User: How can a small helical binder cover a site that mixes exposed aromatic and aliphatic side chains with flexible, charged lysines? The target is a pyridoxamine 5'-phosphate oxidase N-terminal domain-containing protein from Phycisphaerae, and the binder has 91 residues.

Target: MVIPESAKKFMDHKPVIAFATCDQQGIPNVAPMLQYWWYNENTLVIGDFFMKMTRKNIEQNPMASFCCWDSQTQEAYKFSGPARYTTQGPEYDMANNNMRQKKPDKNYKGVVIMTITHVYDMKSGPTAGNLISG

Starting binder: SSEIFEEALSLIERVYEKERKGELSKEEVEEYIAEIFRLMEKLDIIQRIIVMYELPMFFDSEEVENAGEEFMDRIEGEDIFRLFEFLSENM

Predicted starting complex, target first:
Amino acid sequence: MVIPESAKKFMDHKPVIAFATCDQQGIPNVAPMLQYWWYNENTLVIGDFFMKMTRKNIEQNPMASFCCWDSQTQEAYKFSGPARYTTQGPEYDMANNNMRQKKPDKNYKGVVIMTITHVYDMKSGPTAGNLISG
Amino acid sequence: SSEIFEEALSLIERVYEKERKGELSKEEVEEYIAEIFRLMEKLDIIQRIIVMYELPMFFDSEEVENAGEEFMDRIEGEDIFRLFEFLSENM
Repeated sequence: MVIPESAKKFMDHKPVIAFATCDQQGIPNVAPMLQYWWYNENTLVIGDFFMKMTRKNIEQNPMASFCCWDSQTQEAYKFSGPARYTTQGPEYDMANNNMRQKKPDKNYKGVVIMTITHVYDMKSGPTAGNLISG
Repeated sequence: SSEIFEEALSLIERVYEKERKGELSKEEVEEYIAEIFRLMEKLDIIQRIIVMYELPMFFDSEEVENAGEEFMDRIEGEDIFRLFEFLSENM
């Protein structure tokens, strides 16, 4: 799966993302995320300092979705795919290294690793909700 | 306000630099962390999230960890509508 370049460029501005998970009963949770990086072309890594329900949900039900938008340009995207949590490994190391470039000697508690399998255009208008990759 | 937001970020950096140089006691660092939390109460929801994420980058404190978890619990629970309202009005 190839994430469209327009969506990648949009995410390069590091918008706050509304990150959704749910438990096995389908009870949803939404939390804002600010600290994330692309590990590769379709894998997003999100640093964890304060996750509670998000981590609990992913460990029970390894799926996630998130959206983000810019009201000035009216661009908006939705992403979905499987997610997992880890406290070690190359994705964890990359997130810690990226954080340390700005700040010294701290590690995240862990990271969420999300594989993007679907990307949707969410811009208001006739294409809203259209699958654009996946 | 923008002025209070910049003050909070600036205070974090100044306290860290003084702590690293050994110029502050543990108690003094804790007092400054409490001051940063007081400034956060005057910020909008996005600014609070930004400052809350900055704190654990600089300070290894049980107080910071506990406050962050409580803050995120509120966002994930009762404050999600306030976040959406703010985003729709300011985004």

Model: It has to bury greasy surface while leaving polar groups with partners or access to water. All the structures and binding outcomes here are computed, not measured. Each round makes swaps in the binder and is compared with the parent sequence, the best design so far.

User: What happens with I46N, F59W and I80M? Ile46 grazes target Val16, Phe59 grazes target Lys106, and Ile80 rests on target Val30.

Model: Predicted affinity falls. The model cannot place this binder reliably, so there are no contacts to explain why.

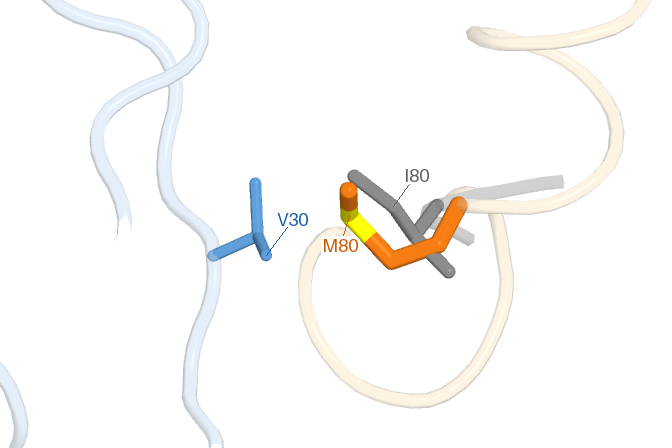
I80M near target Val30, with the old side chain gray, the new one orange and target residues blue. Throughout, dashed lines are the polar contacts of just the one model drawn; the text counts only contacts that most of the models share.

User: And Y53E, E76T and G77V? Tyr53 lies against target Leu34 and Gln35, Glu76 hydrogen-bonds to target Asn29, and Gly77 has no regular partner.

Model: This variant is predicted to bind more weakly. Its placement is also uncertain, and no single swap can be blamed.

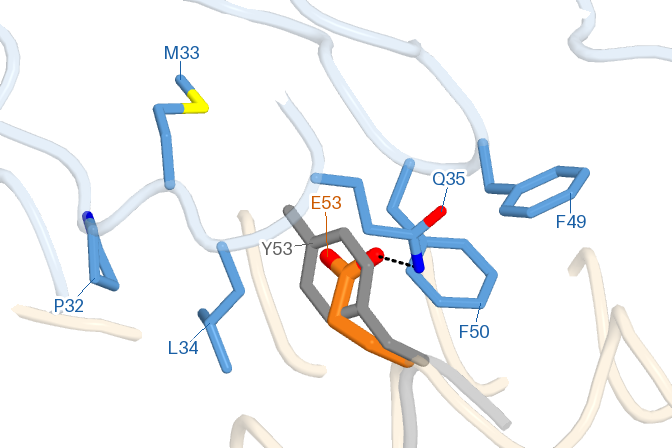
Y53E beside target Leu34, Gln35, Phe49 and Phe50.

User: What about I46L, F59L and E65S? The first two positions make only glancing contacts, while Glu65 forms a salt bridge with target Lys109.

Model: The set is predicted to be harmful, again without a trustworthy structure. Losing the charge pair may contribute, but the starting binder remains the parent sequence.

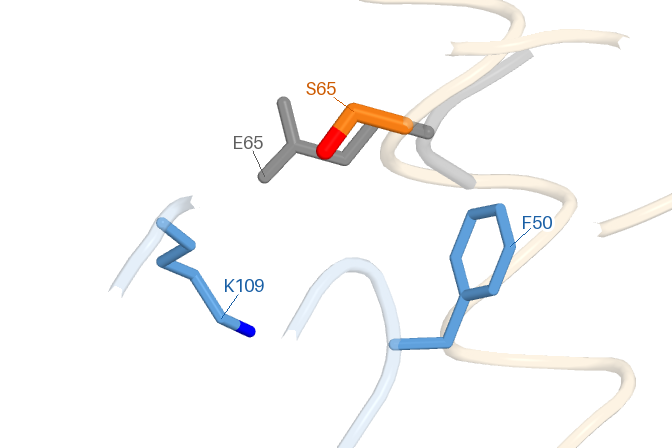
E65S with target Phe50 and Lys109.

User: Next come D73E, F84A and S88Q. Asp73 pairs with target Lys52, while Phe84 and Ser88, in the fifth helix, make no lasting target contact.

Model: Predicted affinity rises sharply, and this becomes the parent sequence. Glu73 lies along target Lys52 and hydrogen-bonds to the backbone of target Met53. Ala84 meets target Val16 and Trp69, and Gln88 bonds to that tryptophan's backbone. The binder shifts, its Ile49 and Ile50 leaving target Leu34 as its Ile80 gains target Ala18 and Ala31. Plausibly the small alanine lets the helix settle while the longer polar side chains reach the backbone, though the credit is shared.

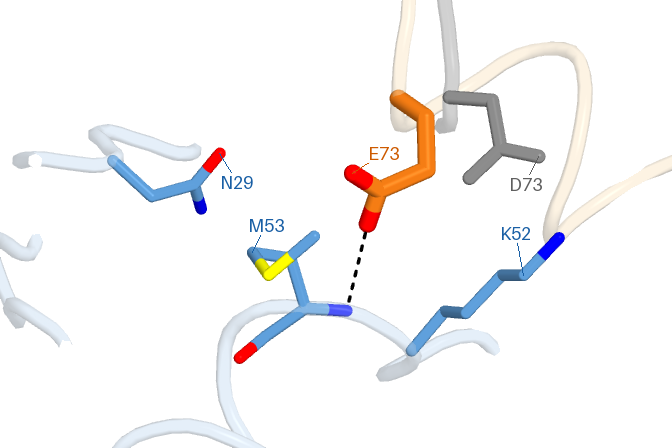
D73E with target Asn29, Lys52 and Met53.

User: How do E70L, I80M and L83Y fare? Binder Glu70 has no steady partner, Ile80 nestles among target Ala18, Val30, Ala31 and Pro32, and Leu83 touches target Val16 and Leu34.

Model: Predicted affinity falls steeply. Leu70 finds no partner, Met80 touches only target Pro32 and Leu34, and Tyr83 loses target Val16. Binder Glu73 also loses its hold. The longer side chains may fit this hydrophobic patch poorly.

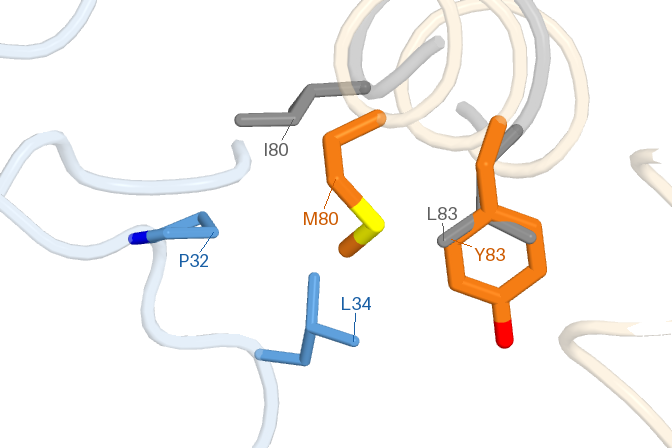
I80M and L83Y near target Pro32 and Leu34, with the old binder laid onto the new pose.

User: What does E69T do alone? Binder Glu69, in the fourth helix, touches target Phe50 and pairs with target Lys109.

Model: It is predicted to be helpful and joins the parent sequence. Thr69 gives up both contacts and rests against target Lys52. The contacts don't fully explain the gain, but with binder Glu65 already serving that same Lys109, a second acid may not repay the cost of shedding water.

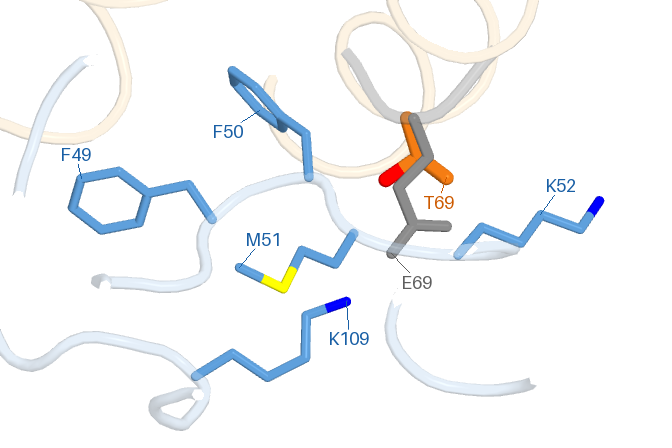
E69T among target Phe50, Lys52 and Lys109.

User: Consider Y16D, P56G and F81V. Tyr16 touches target Pro104, and Phe81 touches target Trp69. Pro56 sits on target Phe49 and Phe50, its backbone bonded to target Lys106.

Model: Predicted affinity is about unchanged, so the parent sequence stays. Asp16 loses contact, Gly56 keeps only the backbone bond, and Val81 still reaches the tryptophan. The lost packing seems dispensable in this setting.

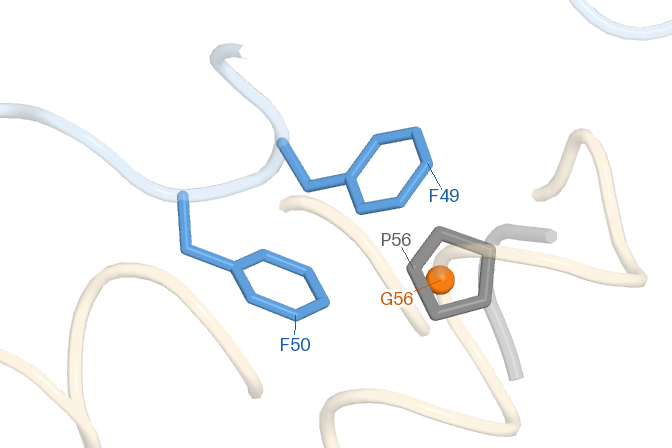
P56G beside target Phe49 and Phe50.

User: Suppose Y16D and P56G come with Y53E instead. Tyr53 now touches target Leu34 and hydrogen-bonds to the backbone of target Pro32.

Model: That binder is predicted to bind far more weakly. Asp16 pairs with target Lys103, but Glu53 only skims the surface and Gly56 again lacks the proline's packing. The binder shifts, weakening the anchoring by its Glu73 and Ile80. Stripping two neighbouring rings from the third helix may remove too much support.

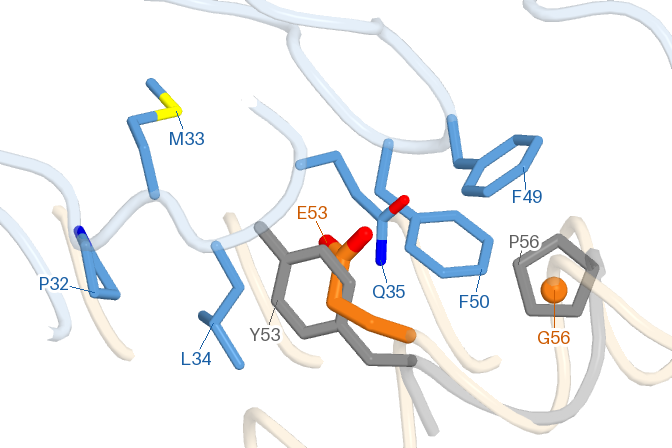
Y53E and P56G with target Pro32, Leu34, Phe49 and Phe50.

User: What of E13R, E65K and F81Q? Glu13 brushes target Lys103, Glu65 pairs with target Lys109, and Phe81 leans on target Trp69.

Model: Predicted affinity falls a long way. Arg13 has no partner and Lys65 loses the salt bridge, though Gln81 keeps its contact. Two charge reversals near target lysines suggest repulsion.

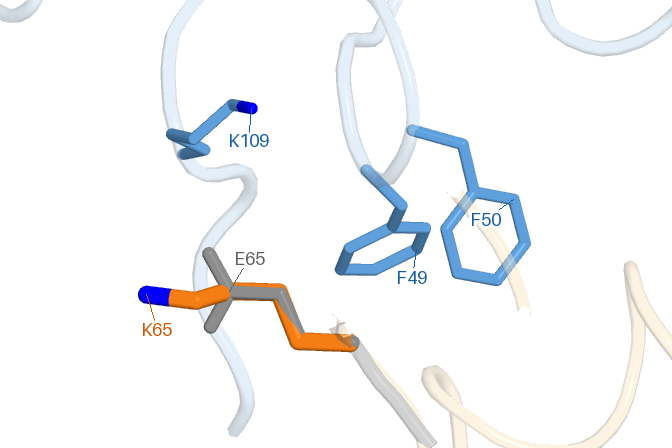
E65K with target Phe49, Phe50 and Lys109.

User: And Y16F, E85S and L87R? Tyr16 meets target Pro104, Glu85 hydrogen-bonds to target Ser71, and Leu87 lightly touches target Val16 and Leu34.

Model: Together they are predicted to be very harmful. Phe16 loses contact and Ser85 loses the hydrogen bond. Arg87 bonds to target His13 and pairs with target Asp70, but binder Gln88 loses its bonds to the target backbone. The new salt bridge may displace a better arrangement.

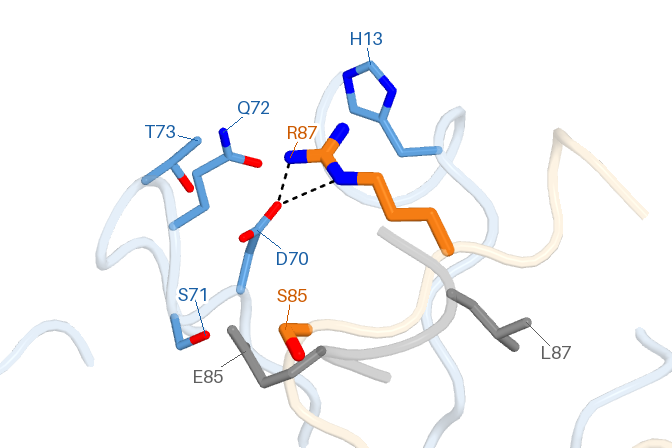
L87R and E85S near target His13, Asp70 and Ser71, with the old binder laid onto the new pose.

User: What if Y53E comes alone, replacing the ring that contacts target Pro32 and Leu34?

Model: It is predicted to be harmless, though no gain, and is not kept. Glu53 hydrogen-bonds to target Gln35, perhaps compensating. Since Y16D and P56G were also tolerated without it, their large joint loss with Y53E appears to depend on the combination.

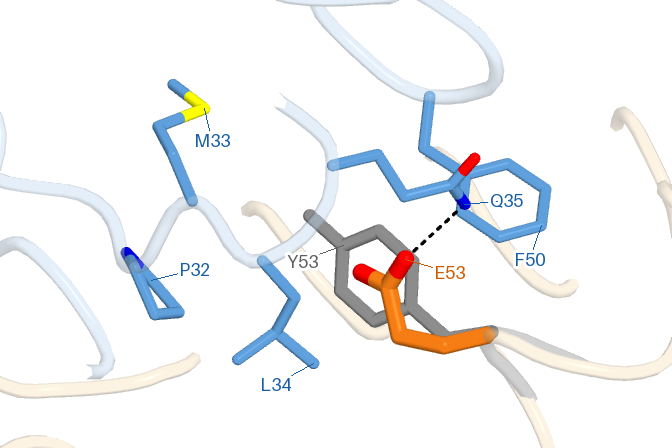
Y53E with target Pro32, Leu34 and Gln35.

User: How about D60S, F81S and E85Q? Asp60, in a loop, pairs with target Lys106, while Phe81 and Glu85 contact target Trp69 and Ser71.

Model: The variant is predicted to bind more weakly. Both serines scarcely reach the old partners, and Gln85 makes no stable contact. Several modest losses probably add up.

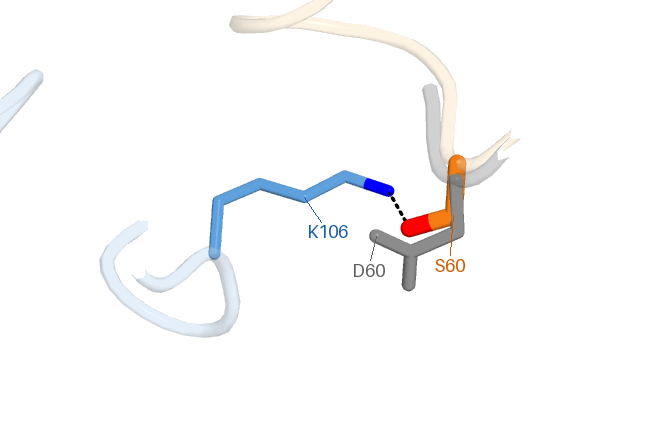
D60S beside target Lys106.

User: Take D60E, E73L and A84R. Asp60 holds target Lys106, Glu73 holds target Lys52 and Met53, and Ala84 fits against target Val16 and Trp69.

Model: Predicted affinity falls heavily. Glu60 keeps the salt bridge, but Leu73 and Arg84 lose their contacts, and the shifted binder pulls its Ile80 from much of its patch. Leucine's side chain cannot hydrogen-bond, and arginine is probably too bulky for alanine's place.

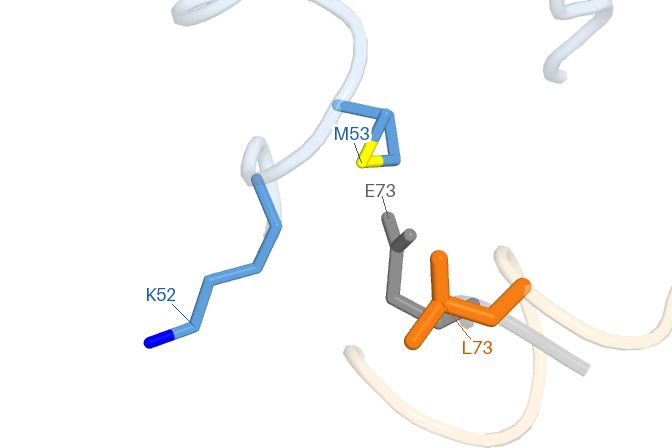
E73L with target Lys52 and Met53.

User: What follows from V51T, P56A and Q88M? Val51 has no target partner, and Pro56 covers target Phe49 and Phe50. Gln88 touches target Asp70 and bonds to the backbone of target Trp69 and Ser71.

Model: Predicted affinity holds level, leaving the parent sequence in place. Thr51 stays uninvolved, and Ala56 preserves the proline's contacts. Met88 still touches the aspartate without the hydrogen bonds, so those bonds appear replaceable.

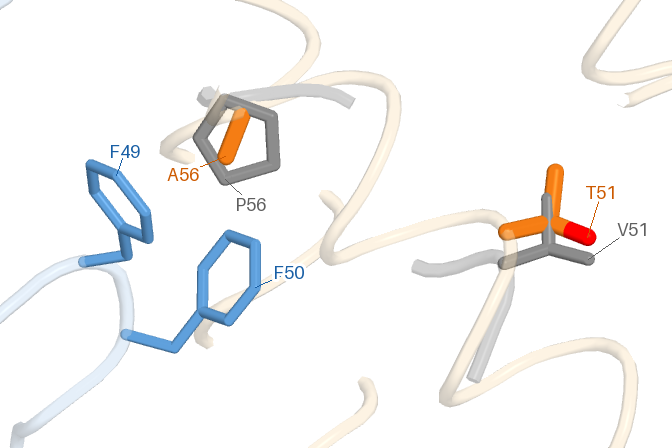
P56A and V51T near target Phe49 and Phe50.

User: And E65D, shortening the acid that pairs with target Lys109?

Model: It is predicted to be neutral and is not carried forward. Asp65 touches the lysine without a salt bridge, so a nearby negative charge may be enough.

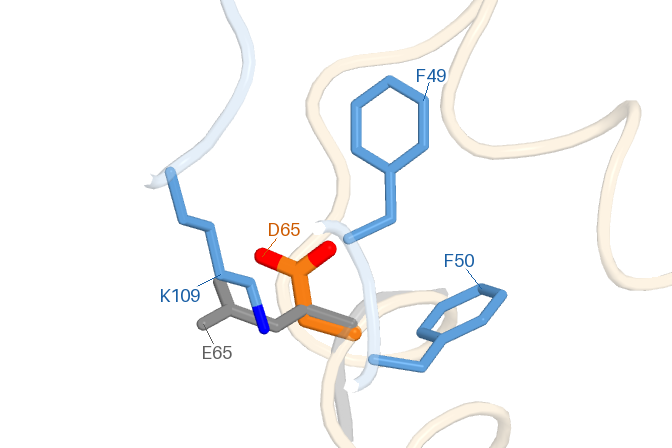
E65D with target Phe49, Phe50 and Lys109.

User: What about P56E, E65F and L83F? Pro56 lies on the two target phenylalanines, Glu65 pairs with target Lys109, and Leu83 touches target Val16.

Model: This design is predicted to bind much more weakly. Glu56 adds a salt bridge to target Lys106, Phe65 lies against target Lys109, and Phe83 moves to target Ala18 and Val30. The binder shifts and its Glu73 loses the bond to the target backbone, suggesting that the added bulk disturbs the fit.

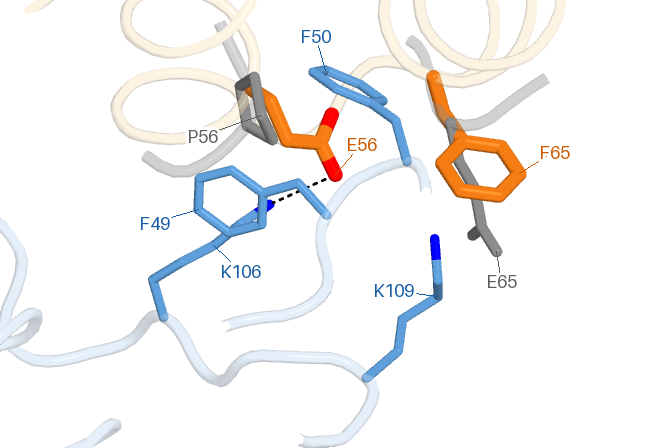
P56E and E65F among target Phe49, Phe50, Lys106 and Lys109.

User: How do F59H, I80L and F81Y compare? Phe59 grazes target Lys106, Ile80 fills its hydrophobic patch, and Phe81 meets target Trp69.

Model: Predicted affinity falls markedly. His59 remains peripheral and Tyr81 keeps the tryptophan, but Leu80 loses target Val30 and Ala31. Isoleucine's branching may suit the patch better, although no swap there is isolated.

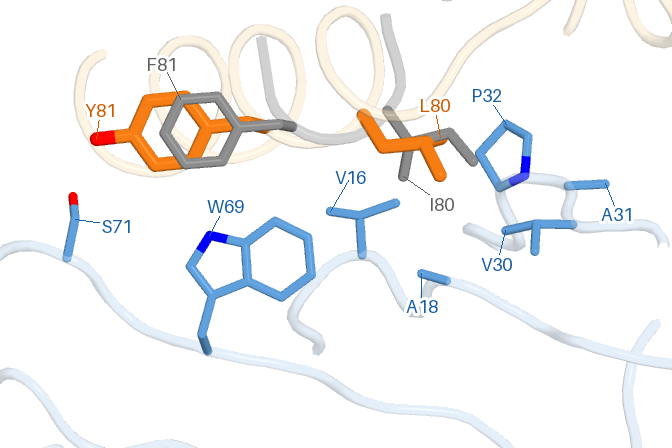
I80L and F81Y with target Ala18, Val30, Ala31, Pro32 and Trp69.

User: What does M72R do? Binder Met72, in the fourth helix, lies against target Phe50.

Model: This single swap is predicted to be severely harmful. Arg72 keeps that contact and adds target Met33, while binder Met57 loses target Phe49 and binder Glu85 loses target Ser71. The likely cost is a charge in greasy surroundings with no acid to pair with.

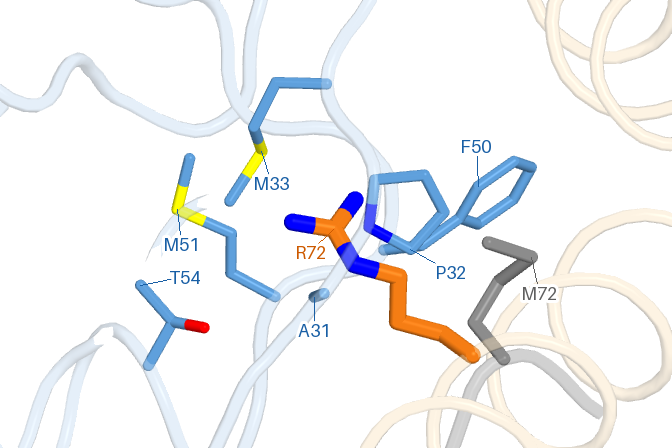
M72R among target Pro32, Met33 and Phe50.

User: Which design comes out best overall?

Model: The one carrying E69T, D73E, F84A and S88Q, which is predicted to bind far more tightly than the start, with a confidently modelled interface.

Final binder: SSEIFEEALSLIERVYEKERKGELSKEEVEEYIAEIFRLMEKLDIIQRIIVMYELPMFFDSEEVENAGTEFMERIEGEDIFRLAEFLQENM

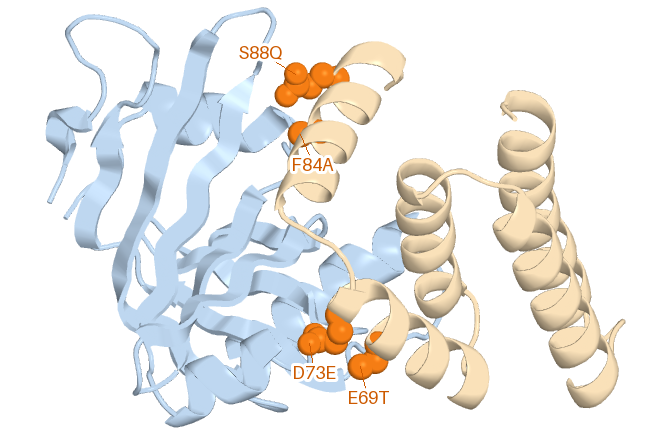
The whole final complex, with the target pale blue, the binder pale orange and side chains that differ from the start as orange spheres.

User: So what does this target want from a binder?

Model: The predictions favor a close hydrophobic fit with polar anchors around it. On the binder, that means Met72 against target Phe50, Ile80 at target Ala18 and Val30 to Pro32, Leu83 at target Val16, and a small residue at 84 beside target Trp69. They also favor Glu73 reaching the backbone of target Met53, threonine over glutamate at 69, and acids at 60 and 65 facing target Lys106 and Lys109. Except at 69 and 72, these preferences rest largely on grouped swaps.

Binder positions 53, 56, 81 and 88 accept some substitutions. The predictions argue against arginine at 72, extra bulk at 83 or 84, positive charges facing the target's lysines, and removing the rings at 16, 53 and 56 together. A new salt bridge is unlikely to pay if it disturbs the surrounding fit.